Substitutions in a minibinder against a bacterial 2OG-Fe(II) oxygenase

Target, a bacterial 2OG-Fe(II) oxygenase: MGAGGTPPVAGMTPVGLNERLRFYRYDRGHYFAPHHDGSFRRNRYEFSLYTVLIYLNEGFEGGSTDLLNDDDSVLYRLVPETGMAFLFRHELLHTGAEVLSGSKYVLRSDVMYRLPIAL

Starting binder, 69 residues: MSEEKLTIFLELDEDTGIIIKLKIKPDEPVAIVKFDIVKNGKVVNPNTLLERLKELAEYFEEEEEEEEE

A model of the two together, with the target as the first chain:
């Protein structure tokens, strides 16, 4: 579903995480190809804007989370550390770089936002 | 809005949760923050959660059908 990002609207507030957690394990040779994320829409007034990656370990080689320019060059490389959470807008192009040794463990969720309710 | 601090709590089970404290700036597309794992009301090492998740993942691999790629 590549719906594209929803633009911010005045009065939108973050309200929590998507309860649908995904648990990823990357072993040597595993990667996640460049992509954009989709937004999760719970209803007319509540939907996600940010991906949240929650790093449970460190000490592996490779396995960065890279934000990419449109030509796939690296815009920003985040090297995971235990206890770190990386938040980024869904529409940003990104990749899970190949793990070269060890194993990388990540939880993924989304930051949910709510529109103000008009009467 | 100006920068706001938001504490997000995600309950994983009766005794365990994840706490993320956010500072949100208008128009900022990226943020890097720390999270805590809380178990029985105390902050614990994330490795505690990881070991538990590894055990669960091994169990689900034998059943296999519940996950897509």
């Amino acid at each position: 579903m590549g719906a594209g990002g929803t633009p911010p609207v005045a009065g939108m507030t973050p309200v929590g995480l998507n309860e649908r957690l995904r648990f990823y394990r990357y072993d040597r040779g595993h990667y996640f190809a460049p992509h954009h994320d989709g937004s999760f829409r719970r209803n007319r007034y509540e939907f996600s804007l940010y991906t949240v990656l929650i790093y449970l370990n460190e000490g592996f080689e490779g396995g960065s989370t890279d934000l990419l320019n449109d030509d796939d060059s690296v815009l920003y490389r985040l090297v995971p550390e235990t206890g770190m959470a990386f938040l980024f807008r869904h529409e940003l192009l990104h990749t899970g770089a190949e793990v070269l040794s060890g194993s990388k463990y990540v939880l993924r969720s989304d930051v949910m936002y709510r529109l103000p309710i008009a009467l | 809005m100006s920068e706001e601090k938001l504490t997000i709590f995600l309950e994983l089970d009766e005794d365990t949760g994840i706490i993320i404290k956010l500072k949100i700036k208008p128009d900022e597309p990226v943020a890097i923050v720390k999270f805590d794992i809380v178990k029985n009301g105390k902050v614990v090492n994330p490795n505690t959660l990881l070991e538990r998740l590894k055990e669960l993942a091994e169990y689900f691999e034998e059943e296999e059908e519940e996950e897509e790629e």

The site was a largely hydrophobic stretch of the target's strands and neighboring loops. In the starting model, the binder's third strand paired with the target backbone around Ala85 and Leu87, its first strand lay along target Pro14 to Leu21, and its helix reached target Phe23 and Tyr105. All structures and outcomes here were computed, with each effect inferred by comparing predicted interfaces, and none was measured. Each candidate was compared with its parent, the best design up to that point.

The first candidate carried Glu64Gln, at a helix position with no steady target contact. The substitution seemed to leave predicted affinity intact and was not kept. Gln64 formed a hydrogen bond to the backbone of target Arg25, which apparently added little.

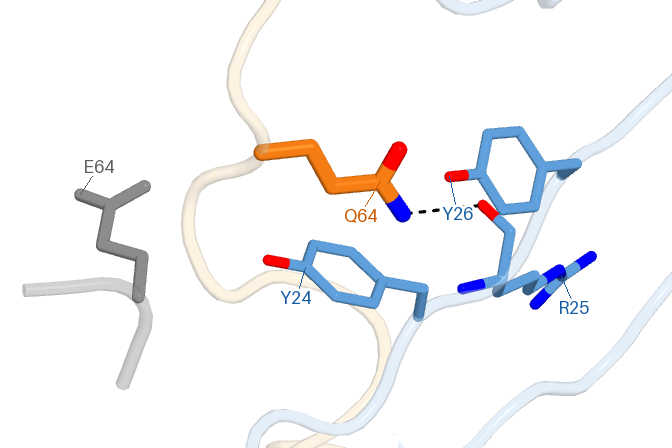
Glu64Gln near target Tyr24, Arg25 and Tyr26, with the old side chain in gray, the new one in orange and target residues in blue. Each close-up shows one of several predicted models, with close polar atoms joined by dashes; the text counts only contacts that most of the models share.

Val33Asp and Phe35Thr were tried together. Val33 had paired through its backbone with target Ala85, while Phe35 had packed against target Ile54, Tyr55, Met84 and Ala85 and made a backbone bond to target Gly83. The call on predicted binding was strongly unfavorable, and the parent stayed. The model found no reliable placement for the binder. Removing a large ring and putting a charge near a hydrophobic surface could each have contributed.

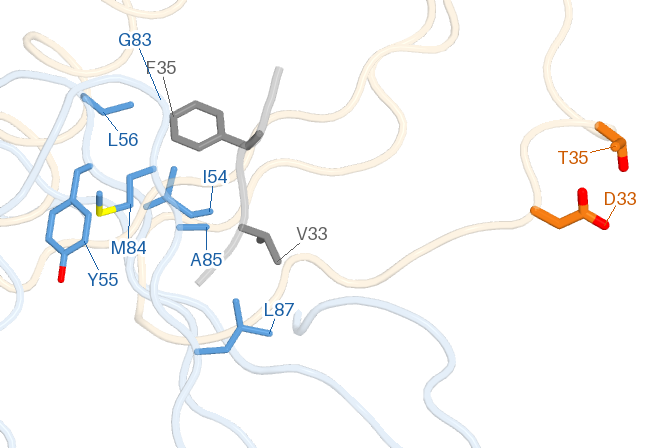
Val33Asp and Phe35Thr laid onto the parent's pose, near target Ile54, Tyr55, Met84 and Ala85.

Leu10Ile came with Asn47Lys. Leu10 had touched target Leu17, Glu19 and Leu21, and Asn47 had only grazed target Leu56. Set against the parent, this candidate showed superior predicted binding and replaced it. Ile10 kept only target Leu17, while Lys47 formed a salt bridge with target Glu58 and rested on target Thr82. The charge pair may have helped, but neither substitution was tested alone.

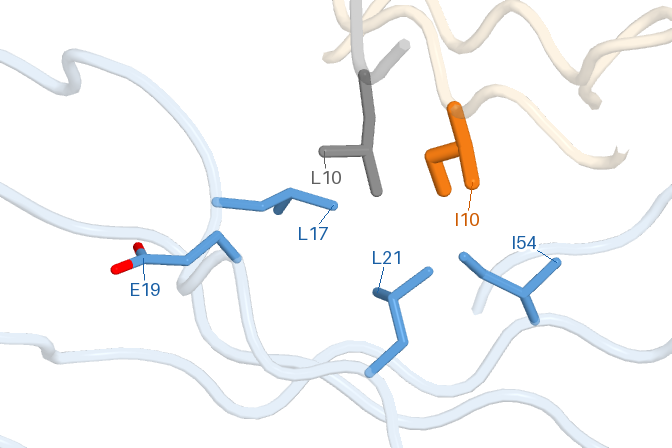
Leu10Ile beside target Leu17, Glu19, Leu21 and Ile54.

Pro29Asn changed a loop residue whose backbone bonded to that of target Arg89. It was expected to leave affinity about the same and was not adopted. Asn29 kept the bond and also packed against that arginine. A bond made by the backbone could plausibly survive either side chain.

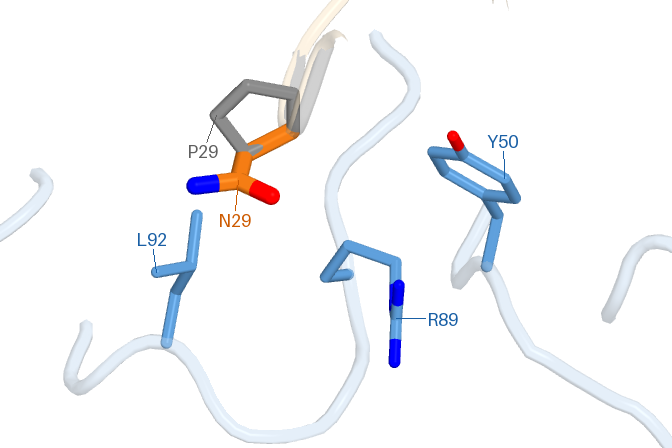
Pro29Asn near target Tyr50, Arg89 and Leu92.

Lys47Asn and Leu50Pro altered the lysine paired with target Glu58 and a leucine lying against target Asn57. The model suggested that this candidate should bind about as well as the parent, which was retained. Both new residues barely reached the target. Losing the salt bridge at no evident cost cautioned against crediting it with the earlier gain.

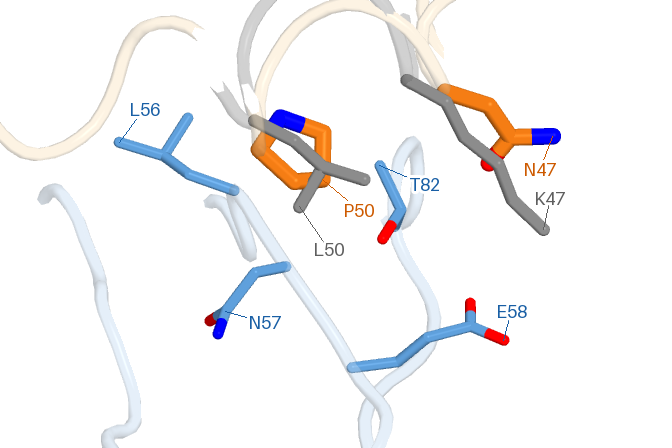
Lys47Asn and Leu50Pro near target Leu56, Asn57, Glu58 and Thr82.

Another candidate combined Pro26Glu, Glu28Ile and Ile32Leu. Pro26 had no steady contact, the Glu28 backbone bonded to target Tyr50, and Ile32 packed on target Tyr76, Leu78, Met84 and Phe86. The combination seemed to diminish predicted affinity greatly and was dropped. Glu26 made no lasting contact, Ile28 kept the backbone bond, and Leu32 lost target Tyr76 and Met84. Poorer packing or a loop loosened by losing proline might have been responsible.

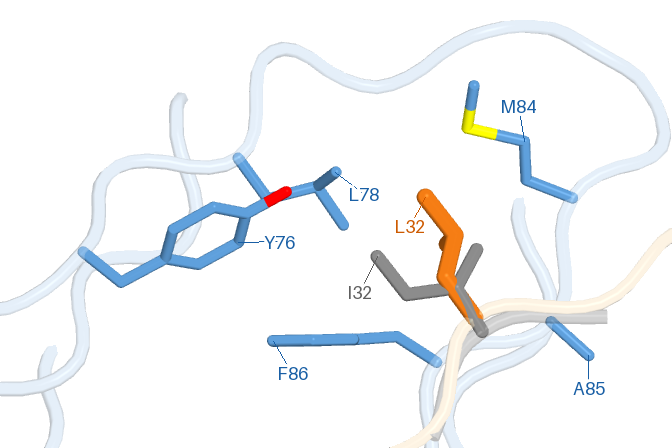
Ile32Leu among target Tyr76, Leu78, Met84 and Phe86.

Ile37Val, Leu50Val and Glu64Gln were evaluated together. Of the old residues, only Leu50 had a steady contact, with target Asn57. The call on predicted binding was favorable, and all three were carried forward. Val37 stayed off the target, Val50 kept the leucine's contact, and Gln64 packed on target Phe23 and bonded to its backbone. Binder Glu67 also gained a salt bridge with target Arg22. The helix may have seated better, although Glu64Gln alone had been neutral earlier.

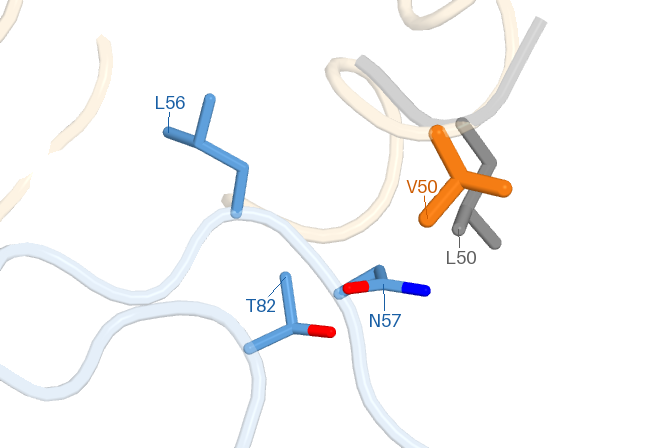
Leu50Val near target Leu56, Asn57 and Thr82.

Pro29Asn returned alongside Val33Asn. Pro29 had packed on target Arg89 and bonded to its backbone, and Val33 had paired with target Ala85. Predicted binding was superior to the parent's, making this the new parent. Both asparagines preserved those contacts, so the gain had no obvious structural explanation. The earlier neutral result for Pro29Asn pointed toward Val33Asn or the combination, though it came from a different parent.

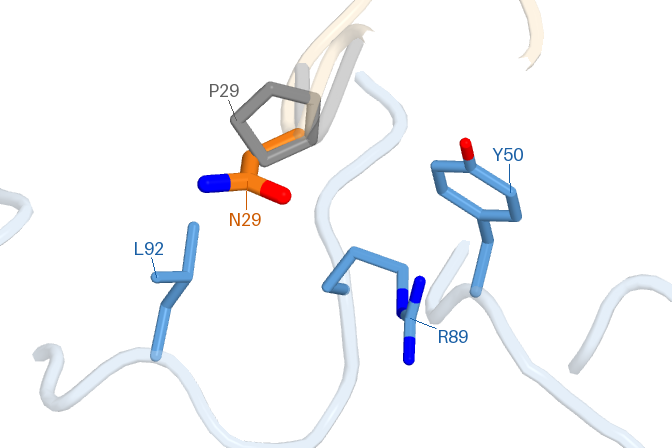
Pro29Asn with target Tyr50, Arg89 and Leu92.

Leu6Trp and Ile10Val changed the first strand, where Leu6 lay along target Pro14, Val15 and Gly16 and Ile10 touched target Leu17. The pair was expected to lower affinity sharply and was set aside. Val10 kept its contact, but Trp6 reached only target Pro14, and binder Glu4 lost its hold on target Pro14 and Tyr113. The bulky indole may have fitted poorly against this stretch.

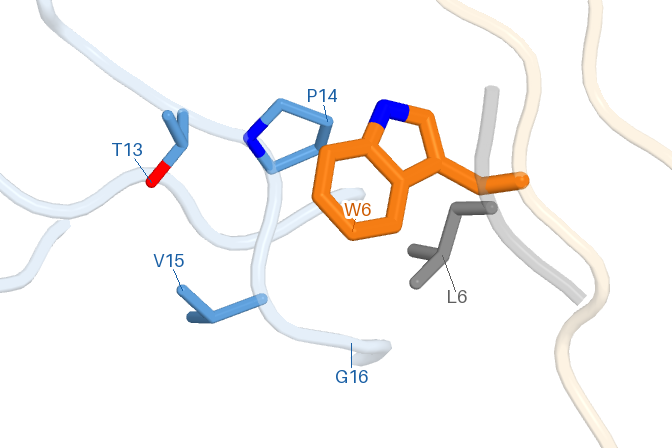
Leu6Trp beside target Thr13, Pro14, Val15 and Gly16.

Lys54Arg and Ala57Gly followed in the helix. Lys54 had packed on target Asn57 and Tyr105, and Ala57 on target Phe23. By prediction, the candidate should bind less tightly, so the parent stood. Arg54 only brushed target Tyr105, and Gly57 had no steady contact. Glycine removed a packing methyl group and may also have destabilized the helix.

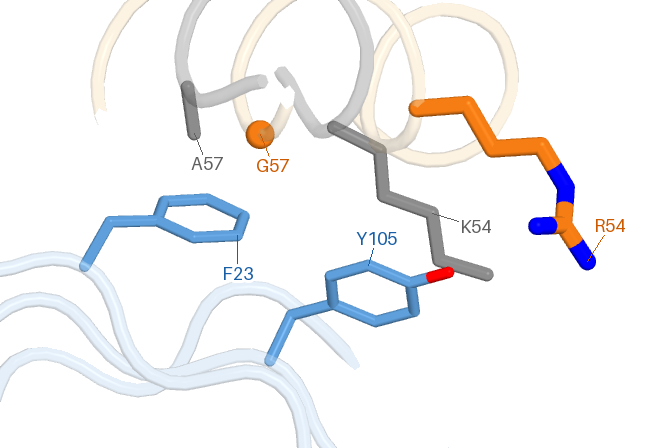
Lys54Arg and Ala57Gly near target Phe23 and Tyr105, with the old binder laid onto the new pose.

Pro26Glu was then paired with Ala57Ile. Pro26 had grazed target Tyr50, while Ala57 sat against target Phe23. These substitutions seemed to diminish predicted affinity severely and were not kept. Glu26 barely met target Ala10. Ile57 touched target Phe23 and Tyr105, but the binder lost its links to target Glu58 and Tyr113. The larger side chain may have displaced the helix, though Pro26Glu had now featured in two large losses.

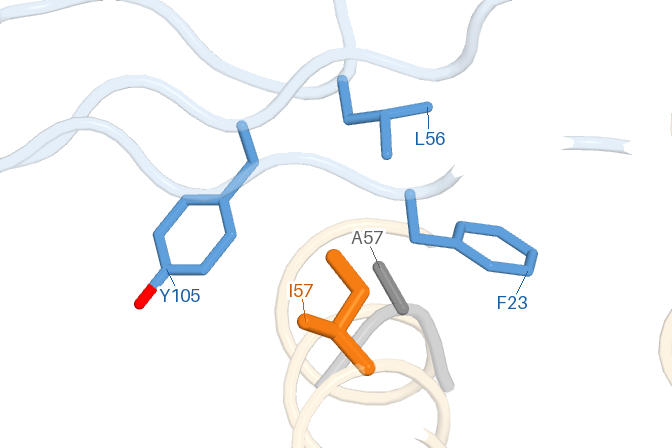
Ala57Ile near target Phe23, Leu56 and Tyr105.

Phe35Asp and Glu66Gln replaced the ring packed on target Ile54, Tyr55, Gly83 and Met84 and a glutamate that scarcely reached target His30 and Tyr31. The computed verdict on binding was strongly unfavorable, and neither was retained. No dependable pose emerged. As with threonine earlier, a small polar residue at position 35 probably left the hydrophobic patch unfilled, although neither change was isolated.

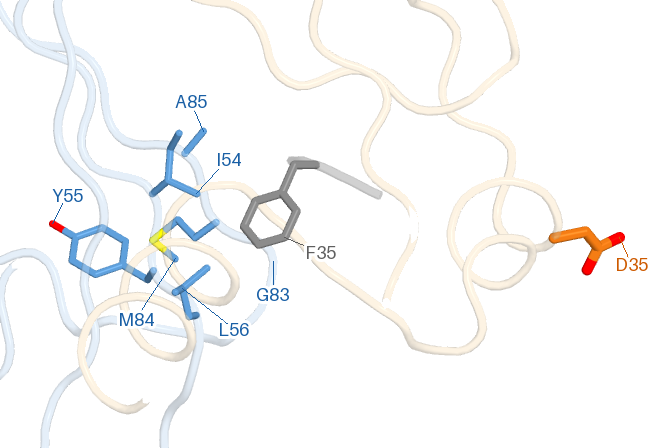
Phe35Asp laid onto the parent's pose, near target Ile54, Tyr55, Gly83 and Met84.

Lys47Asn was tried with Glu58Trp. Lys47 had contacted target Glu58 and Thr82, while the binder's own Glu58 had formed a salt bridge with target Arg25 and both bonded to and packed on target Tyr105. Predicted binding was inferior, leaving the parent in place. Asn47 made a backbone bond to target Leu56, and Trp58 found no steady partner. Since Lys47Asn had been tolerated in another pair, losing the glutamate seemed the likelier cause.

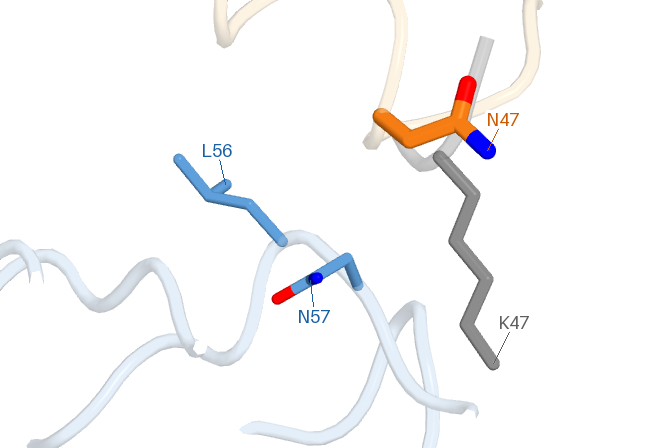
Lys47Asn near target Leu56 and Asn57, with the old binder laid onto the new pose.

Pro46Tyr and Phe60Leu changed helix residues that rested on target Thr82 and Gly83 and on target Phe23, respectively. They were expected to lower affinity substantially and were discarded. Tyr46 kept the proline's contacts and added a hydrogen bond to the target Thr82 backbone, but Leu60 fell out of contact and the binder's Lys47 salt bridge disappeared. Lost aromatic packing or a disturbed start to the helix may have outweighed the new bond.

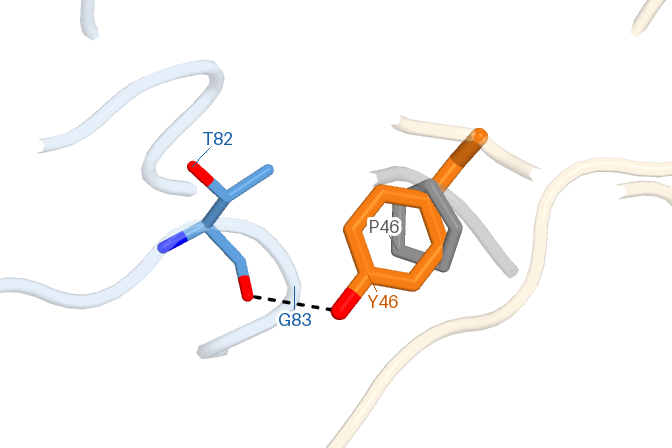
Pro46Tyr beside target Thr82 and Gly83.

Ala31Asp and Glu58Lys altered a residue paired with the target Leu87 backbone and the glutamate that engaged target Arg25 and Tyr105. The prediction was that this candidate should bind far less tightly, and it went no further. The binder could not be placed with confidence. Asp31 plausibly brought charge against a leucine, while Lys58 would have faced a like-charged arginine.

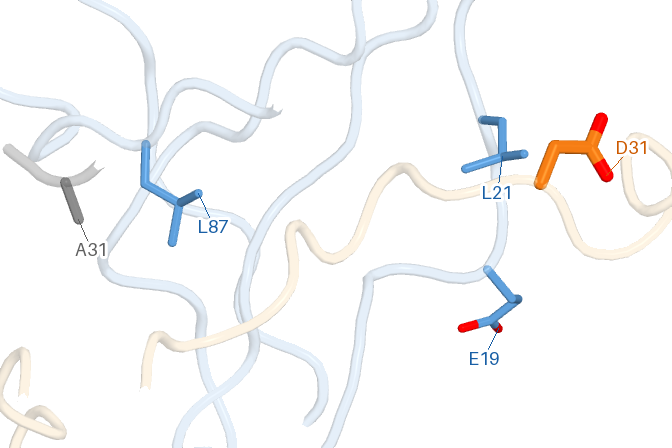
Ala31Asp laid onto the parent's pose, near target Glu19, Leu21 and Leu87.

Ile10Arg came with Glu65Leu. Ile10 had packed on target Leu17, and Glu65 had no steady contact. The pair seemed to diminish predicted affinity and was not adopted. Arg10 bonded to the target Glu19 backbone and touched target Leu21, and Leu65 reached target Tyr24. However, the pose shifted and target Leu17 was left without this partner, so the new contacts may have come at the expense of the overall fit.

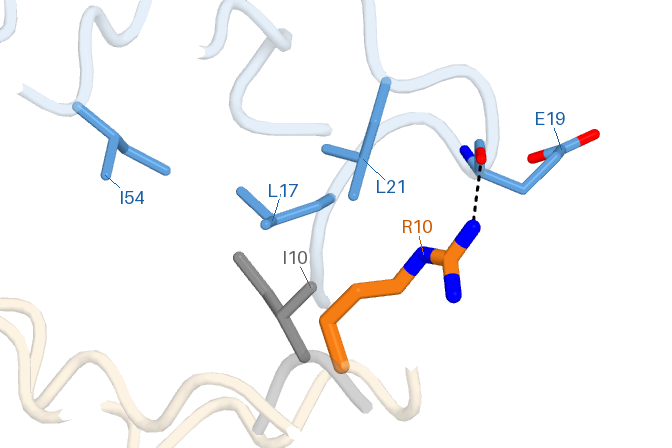
Ile10Arg near target Leu17, Glu19, Leu21 and Ile54.

Glu28Asp, Val30Leu and Lys47Gln were evaluated as a set. Glu28 had bonded through its backbone to target Tyr50, Val30 had touched target Phe88, and Lys47 had contacted target Glu58 and Thr82. The call on predicted binding was unfavorable, and the parent remained. Asp28 kept its bond, Leu30 spread onto target Leu67, Tyr76 and Phe86, and Gln47 moved to target Leu56 and Asn57. Wider packing apparently did not offset losses that included the salt bridge and binder Glu4's bond to target Tyr113.

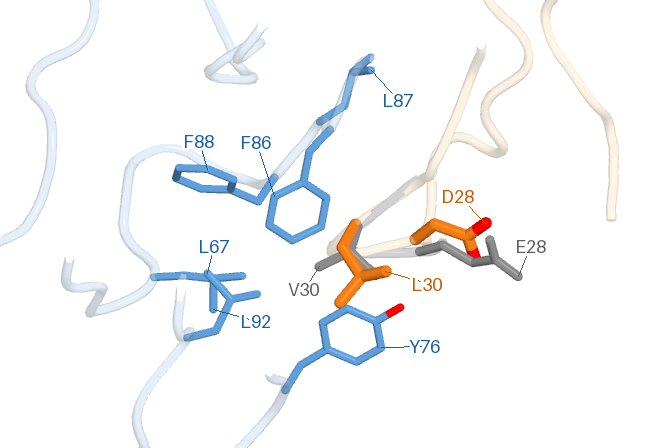
Val30Leu and Glu28Asp near target Leu67, Tyr76, Phe86 and Phe88.

Glu61Ile replaced a helix residue that had barely touched target Phe23 and Arg25. Its predicted binding was superior to the parent's, and it was kept. Ile61 packed on target Phe23, Tyr24 and Arg25, while binder Ala57 and Glu58 gained packing on target Tyr105 and Arg25, respectively. This lone substitution accounted for the gain, probably because a hydrocarbon side chain suited the aromatic surface and the arginine's aliphatic stem.

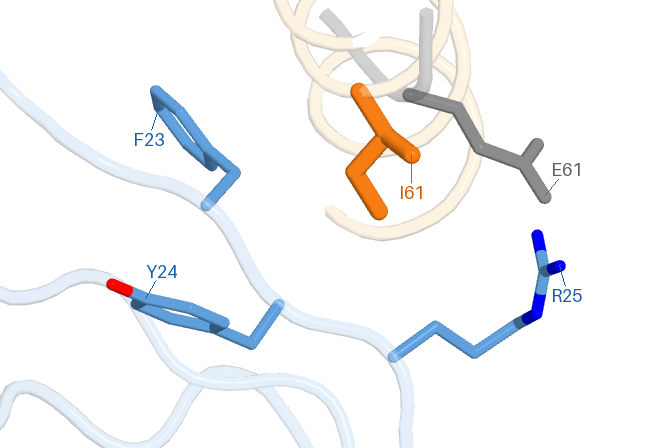
Glu61Ile against target Phe23, Tyr24 and Arg25.

That candidate was the best overall, with a confidently modelled interface and far better predicted binding than the start. It carried Leu10Ile, Pro29Asn, Val33Asn, Ile37Val, Asn47Lys, Leu50Val, Glu61Ile and Glu64Gln.

Final binder: MSEEKLTIFIELDEDTGIIIKLKIKPDENVAINKFDVVKNGKVVNPKTLVERLKELAEYFIEEQEEEEE

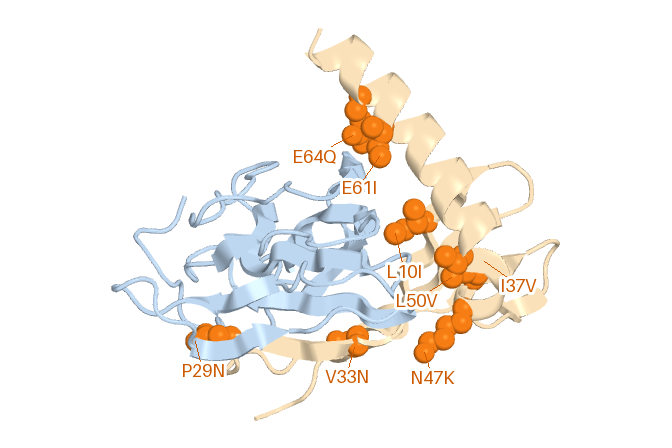
The final complex, with the target in pale blue, the binder in pale orange and side chains that differ from the start as orange spheres.

The predictions favored a binder whose residues 29, 31 and 33 paired with the backbone of target Arg89, Leu87 and Ala85, followed by a large hydrophobic ring at 35 against target Ile54, Tyr55 and Met84. Medium aliphatic side chains suited binder positions 6, 10 and 32. Along the helix, the favored arrangement placed a small Ala57, an aromatic Phe60 and an aliphatic Ile61 around target Phe23, with an acid at 58 facing target Arg25 and Tyr105. Binder positions 29, 47 and 50 appeared more forgiving.

The predictions disfavored candidates with aspartate at binder positions 31, 33 or 35, tryptophan at 6, arginine at 10, glycine or isoleucine at 57, or replacements of Pro26, Pro46 or Glu58. All of these came with other substitutions, so each remained a suspected liability. Extra contacts did not reliably improve predicted binding, and the clearest single gain came from turning a barely engaged glutamate into hydrophobic packing beside target Phe23.